The target is a 2Fe-2S ferredoxin-type domain-containing protein from Myxococcales.

Target sequence: MPEITFESSDGSQKKTVNAPEGGALADLCDDHAAPIPFSCRSASCATCHIEVIEGADALLPPEEEELDVLDAVCSKPPKYRLACCAKLRAGAGKVIVRAQNEY

Starting minibinder sequence: SHYLFFRRRGMSKKLARAMVRFYLLVKKNGESAKYRLMNKKVKKHRKHMKSFLRNNFPRLWRRYRRASKKRRMRILRILFNVQYMKFLKAIQ

The two are predicted to dock like this:
Amino acid sequence: MPEITFESSDGSQKKTVNAPEGGALADLCDDHAAPIPFSCRSASCATCHIEVIEGADALLPPEEEELDVLDAVCSKPPKYRLACCAKLRAGAGKVIVRAQNEY
Amino acid sequence: SHYLFFRRRGMSKKLARAMVRFYLLVKKNGESAKYRLMNKKVKKHRKHMKSFLRNNFPRLWRRYRRASKKRRMRILRILFNVQYMKFLKAIQ
Repeated sequence: MPEITFESSDGSQKKTVNAPEGGALADLCDDHAAPIPFSCRSASCATCHIEVIEGADALLPPEEEELDVLDAVCSKPPKYRLACCAKLRAGAGKVIVRAQNEY
Repeated sequence: SHYLFFRRRGMSKKLARAMVRFYLLVKKNGESAKYRLMNKKVKKHRKHMKSFLRNNFPRLWRRYRRASKKRRMRILRILFNVQYMKFLKAIQ
């Protein structure tokens, strides 16, 4: 089943969401209180920086604005993304992402 | 010291002082003023930000050189903000 697990940066908190229709990771996090910190929500900071532990192909490719921020924190897709920009494909398999920051 | 945090990361003296003043201004004026104040600082210190970028961020520098004028300024603002956020985390 399409599910995505959001992990806190130290791994102490995890939230698994069934998301058969996919959707923006930011919306899924808001709707389910996932442990990913957000601030700007507009690809102008790196607070929502995440590592993709599993299932990177299930996320739509990053656009230029996301890539600018990733390069500013010296990270590269598909292993690293911004949760505020990432979208999960409908019918995607298992996905696991981990926050790189804390609130 | 707050100034040395930025100097050790490769910022010029002028830019490091501007970052410390920016921090103090955001504390005084509140978080709602952050982006307005940041835009002014980045514009005022554009050449120092460009040098900091070129010297320390090779992949982002490549993206900067290919970018339109509008996106170039956005990249400098992103870089400024990322350094500021790292500073805030470090002084917690």

All structures and binding outcomes here are computational predictions, and none has been measured.

## Trial 1: K86→M

The K86→M variant was predicted to be a better binder than the starting design. In binder helix 5, lysine had made no steady contact, whereas methionine packed on target V73, plausibly because an uncharged, flexible chain suits that nonpolar surface. Binder R74 also gained a hydrogen bond to the backbone of target S42, and binder K89 one to target N101. The mutation was carried forward.

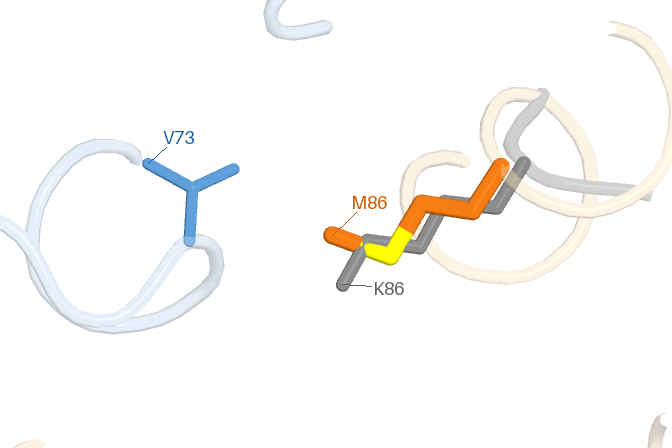
K86→M beside target V73, with the old side chain gray, the new one orange and the target blue. The close-ups each come from a single predicted structure, whose polar contacts are dashed; the description keeps to bonds found in a majority of the models.

## Trial 2: K50→L + L53→A + R65→K

This variant engaged the target less strongly than the best design so far in the prediction. The mutated positions, in binder helices 3 and 4, had no steady target contact before or after. Binder R74 lost its bond to target S42, but the contacts did not show which mutation mattered. The set was dropped.

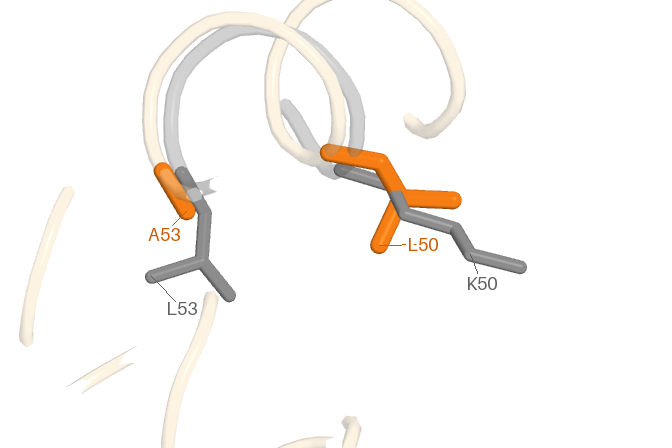
K50→L and L53→A, with no target residue close enough to draw.

## Trial 3: R63→N

Given R63→N, binding was expected to fall far short of the best design so far. From binder helix 4, arginine had formed salt bridges with target E64, D68 and D71, hydrogen-bonded to the E64 backbone and packed on L67 and D71. Asparagine managed only a hydrogen bond to D71, and the binder's bonds to target S42 and N101 also disappeared. A short, neutral side chain apparently could not span this acidic patch, and R63 was retained.

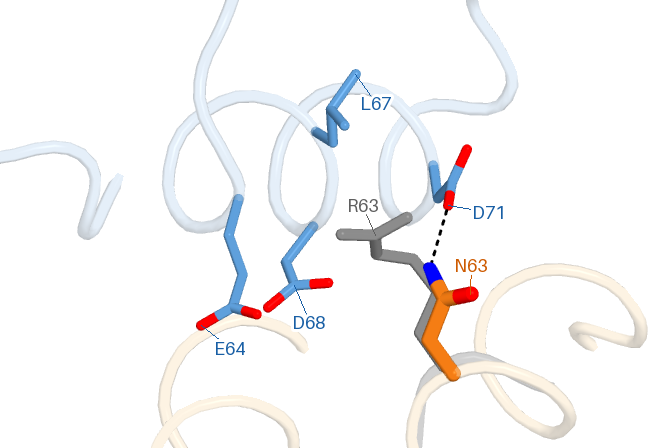
R63→N with target E64, L67, D68 and D71.

## Trial 4: Y3→F + I78→V + K89→R

This combination was predicted to be a better binder than the best design so far. In binder helix 5, V78 kept isoleucine's packing on target V69 but gave up S44, while R89 preserved lysine's hydrogen bond to target N101 and added packing against it. Position 3 stayed off the interface. Nearby, binder V82 traded target V73 for C45, and binder M85 left target A46. A smaller residue at 78 and a broader charged group at 89 may have improved the fit, though neither was tested alone. All three mutations were kept.

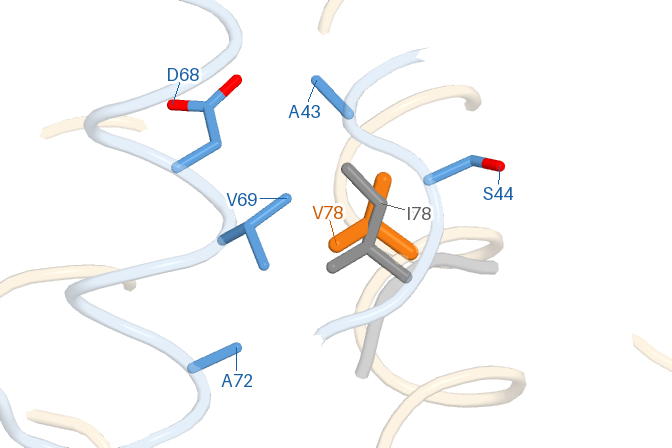
I78→V with target A43, S44, D68, V69 and A72.

## Trial 5: R74→Y + N81→K + R89→L

The variant's modelled binding was far weaker than that of the best design so far. Binder R74 had formed a salt bridge with target D68 and a hydrogen bond to the A43 backbone; tyrosine retained only its packing on E65. Binder K81 packed on target S44 without asparagine's backbone hydrogen bond, and L89 likewise packed on target N101 without bonding to it. Each mutation thus left packing but removed polar interactions, a likely reason for the decline. None was kept.

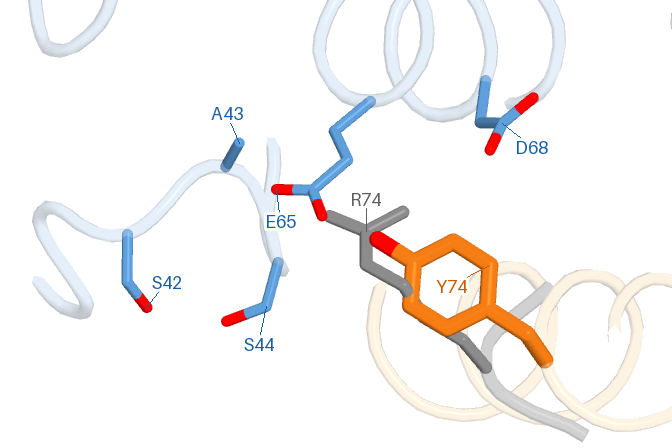
R74→Y with target S42, A43, S44, E65 and D68.

## Trial 6: R66→F + V82→T + R89→Q

With these mutations, the binder was expected to fall short of the best design so far. Binder V82 had packed on target C45 and A72, while the more polar threonine packed on A72 and V73. Binder Q89 still lay against target N101, but its hydrogen bond went to the E102 backbone instead. Position 66 made no steady contact either way. Either helix 5 change could have been responsible, and the set was discarded.

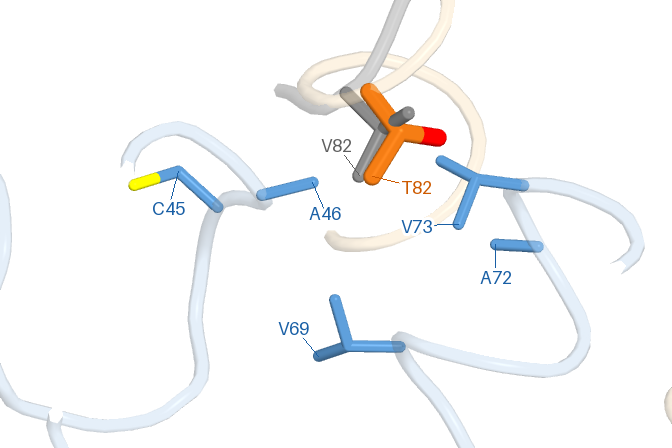
V82→T with target C45, A46, V69, A72 and V73.

## Trial 7: R65→K

The R65→K variant was predicted to be about as good a binder as the best design so far. Neither residue at this helix 4 position touched the target steadily, and the charge was conserved. This made R65→K a less likely cause of the decline in trial 2. R65 stayed in place.

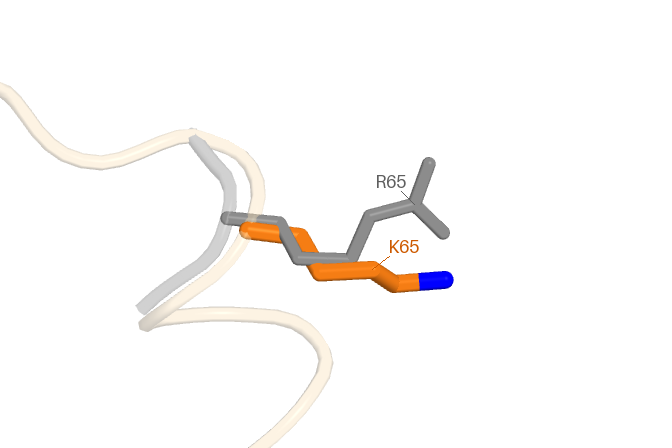
R65→K, with no target residue near enough to show.

## Trial 8: R71→A + L79→F + R89→M

In the prediction, this variant engaged the target far less strongly than the best design so far. Alanine at binder position 71 abolished the salt bridges to target E64 and D68, and M89 only grazed target N101, losing the hydrogen bond. Binder F79 packed on target A72, which leucine had merely brushed, but binder V78 came off target V69. The added aromatic contact apparently could not offset these losses. The mutations were dropped.

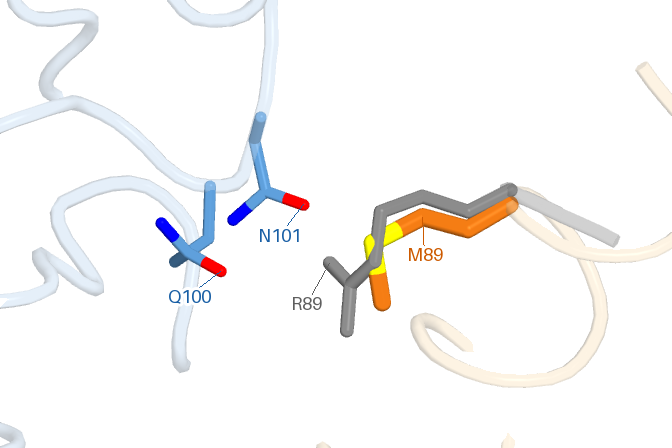
R89→M with target Q100 and N101, the old binder laid onto the new pose.

## Trial 9: Q83→L

Given Q83→L, the variant was expected to roughly equal the best design so far. Glutamine in binder helix 5 had only skimmed target A72, and leucine made no steady contact. The position seemed too peripheral for extra hydrophobicity to help, and the mutation was not adopted.

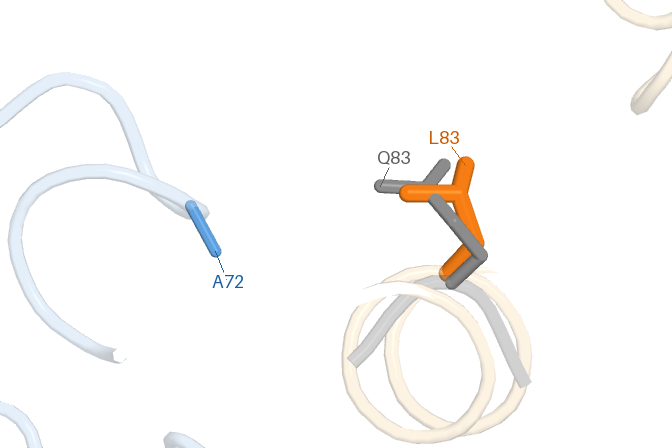
Q83→L near target A72.

## Trial 10: L60→K

The L60→K variant was predicted to be a far worse binder than the best design so far. Leucine in binder helix 4 had packed on target D68, D71 and A72; with lysine, the complex could not be modelled with confidence. Despite the neighboring acids, this site probably needs a nonpolar side chain against the target helix, where a charge would be costly to bury. L60 was retained.

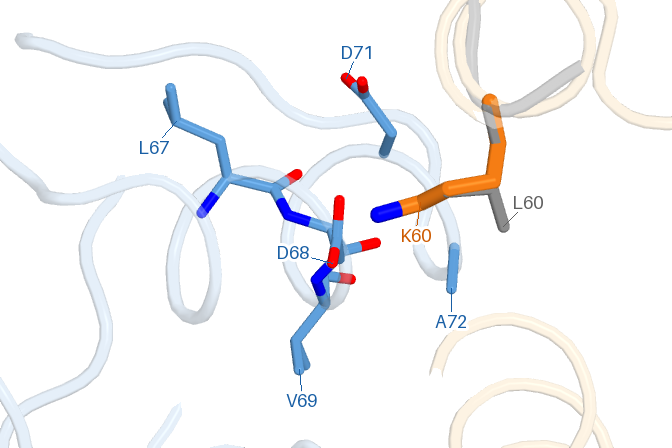
L60→K with target L67, D68, V69, D71 and A72, the variant laid onto the earlier design's pose.

## Trial 11: L24→Y + L53→A + Q83→T

This variant engaged the target more strongly than the best design so far in the prediction. Binder positions 24 and 53 remained off the interface, and T83 lost glutamine's faint contact with target A72. Elsewhere, binder R74 gained a hydrogen bond to the backbone of target E65, while binder I75 loosened from target D68. The contacts did not explain the gain, though an indirect shift in the binder's helices was possible. L53→A, also present in trial 2, was evidently tolerable in this combination. All three mutations were carried forward.

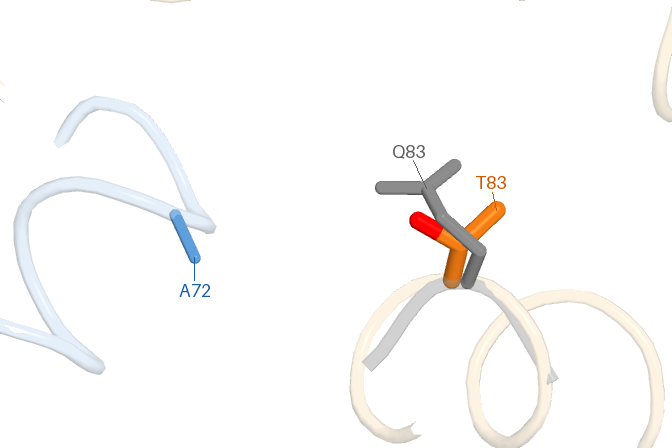
Q83→T near target A72.

## Trial 12: R59→H + R71→K + V78→Y

With these mutations, binding was expected to fall far short of the best design so far. No reliable pose emerged, so the new contacts were unknown. Binder R59 had formed a salt bridge with target D71, hydrogen-bonded to the S75 backbone and packed on D71 and K76. Binder R71 had paired with target E64 and D68, and V78 had rested on target V69. Histidine's shorter reach and weaker charge, lysine's smaller charged group or tyrosine's bulk could each have disrupted the fit. None was kept.

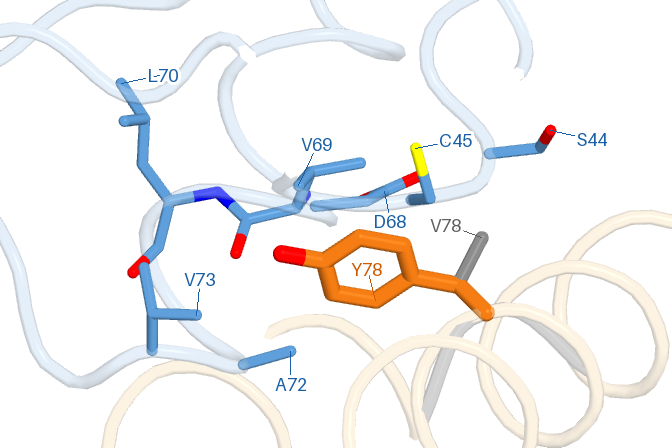
V78→Y with target S44, C45, D68, V69 and A72, the variant overlaid on the earlier design's pose.

## Trial 13: R89→E

The R89→E variant was predicted to be a worse binder than the best design so far. Binder R89 had by now hydrogen-bonded to target T47 as well as N101, and packed on N101. Glutamate made only glancing contact with N101 and E102. It lacks arginine's hydrogen-bond donors and may have been repelled by target E102. This isolated change supported a role for R89, which was retained.

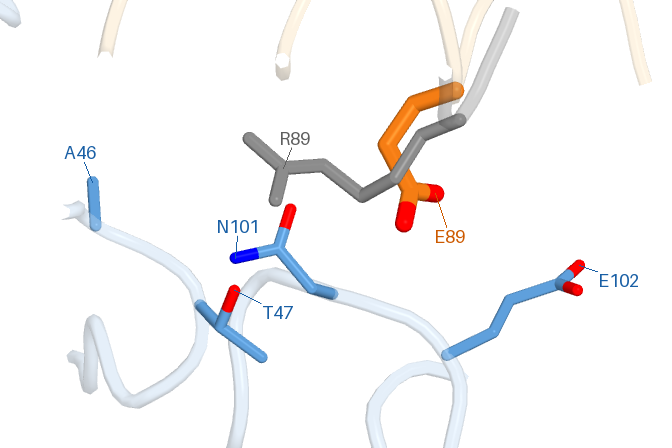
R89→E with target A46, T47, N101 and E102.

## Trial 14: R59→L + R71→M + I75→T

Modelled binding of this variant was far weaker than that of the best design so far. Binder L59 scarcely reached target D71, and M71 packed on target E65 in place of the salt bridges to E64 and D68. Binder T75 added a hydrogen bond to target D68, which isoleucine had only brushed. However, binder F57 lost its packing on target C74, and binder L60 on target D71 and A72. Removing the positive charges probably loosened the neighboring nonpolar contacts too. The set was dropped.

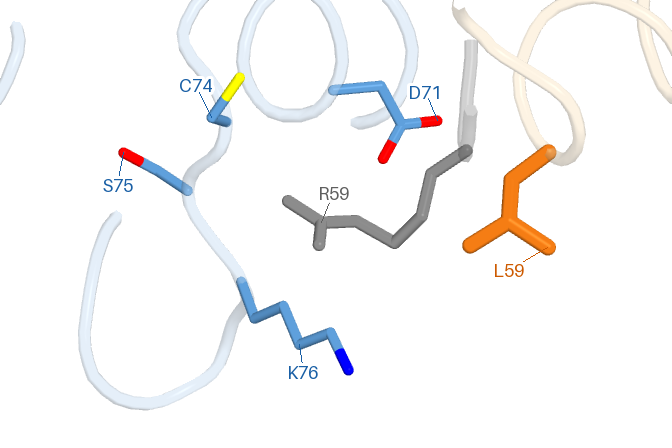
R59→L with target D71, C74, S75 and K76.

## Trial 15: R74→T + V78→M + L79→I

Given these helix 5 mutations, the variant was expected to fall far short of the best design so far. Its placement on the target was too uncertain to read contacts from. Threonine was probably too short to reproduce binder R74's bonds to the backbones of target A43 and E65, and had no charge to pair with D68. Methionine might also have crowded target V69, while position 79 had only grazed target A72. The causes could not be separated, and nothing was kept.

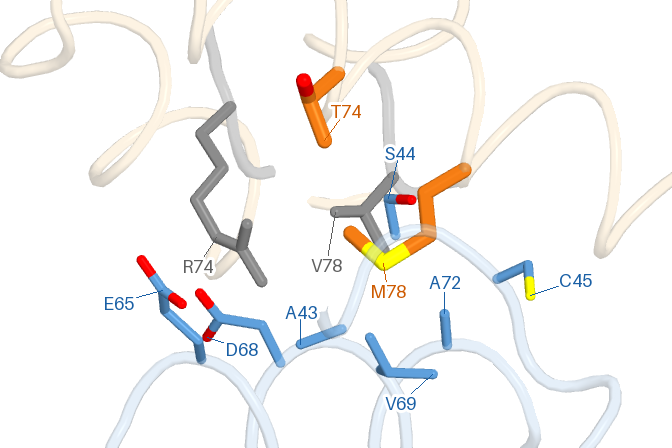
V78→M and R74→T with target A43, S44, E65, D68, V69 and A72.

## Trial 16: R74→K

The R74→K variant was predicted to be a worse binder than the best design so far. Lysine still packed on target E65, but its salt bridge went to E65 instead of D68, and the backbone hydrogen bonds to A43 and E65 were gone. Charge alone therefore seemed insufficient: arginine's guanidinium group can donate hydrogen bonds in several directions across a wider span. R74 was retained.

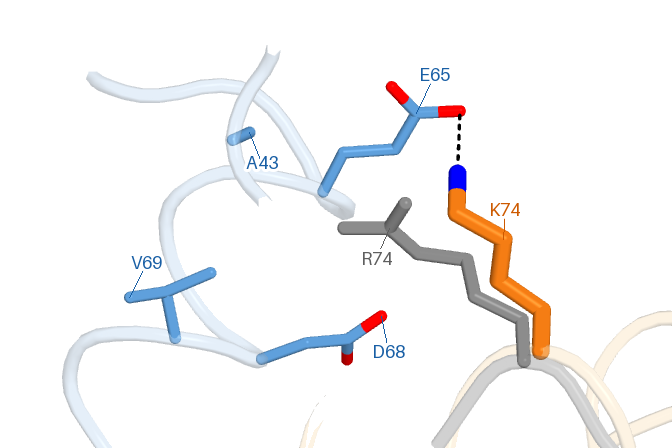
R74→K with target A43, E65, D68 and V69.

## Trial 17: K41→M + K43→R + V78→I

This variant engaged the target less strongly than the best design so far in the prediction. Binder positions 41 and 43, in helix 3, made no steady contact before or after. Isoleucine at 78 packed on target V69 as valine had, but binder R74 lost its bond to the backbone of target E65. The extra carbon may have nudged helix 5, consistent with trial 4, although neither trial isolated position 78. The mutations were dropped.

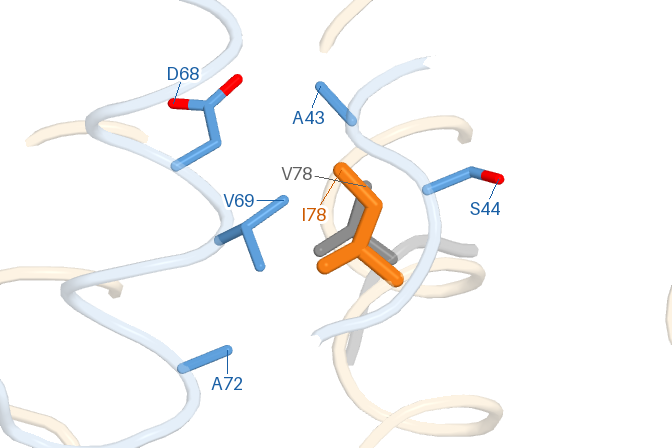
V78→I with target A43, S44, D68, V69 and A72.

## What the predictions favor

The best design overall came from trial 11 and carried Y3→F + L24→Y + L53→A + I78→V + Q83→T + K86→M + K89→R. It was predicted to bind far better than the starting design, with a confidently modelled interface.

Final sequence: SHFLFFRRRGMSKKLARAMVRFYYLVKKNGESAKYRLMNKKVKKHRKHMKSFARNNFPRLWRRYRRASKKRRMRILRVLFNVTYMMFLRAIQ

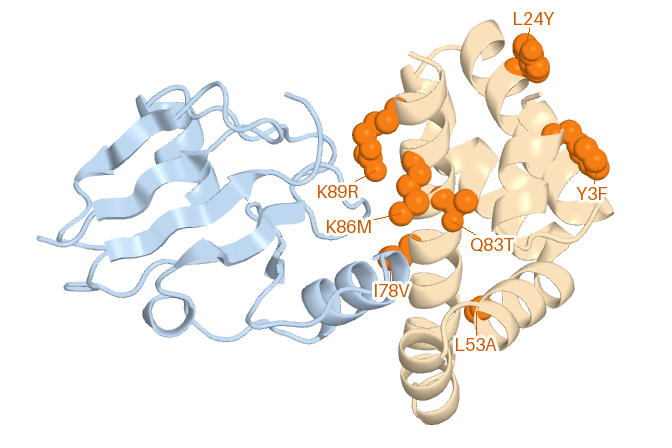
The final complex, with the target pale blue, the binder pale orange and side chains that differ from the start shown as orange spheres.

The predictions favored arginines at binder positions 59, 63, 71 and 74, facing the target's acidic E64, E65, D68 and D71. Single mutations supported R63 and R74, while R59 and R71 were changed only in combinations. Hydrogen-bond donors also appeared useful along the target's loops, with binder R74 reaching A43, N81 reaching S44, and R89 reaching T47 and N101.

Nonpolar binder residues completed the modelled interface: F57 on target A72 and C74, L60 against the target helix around A72, V78 on V69, V82 on C45, A46 and A72, and M86 on V73. The predictions argued against shortening or neutralizing the interface arginines, substituting lysine at 74, placing lysine at 60 or 86, or putting an acid at 89. More tentatively, they favored nothing larger than valine at 78.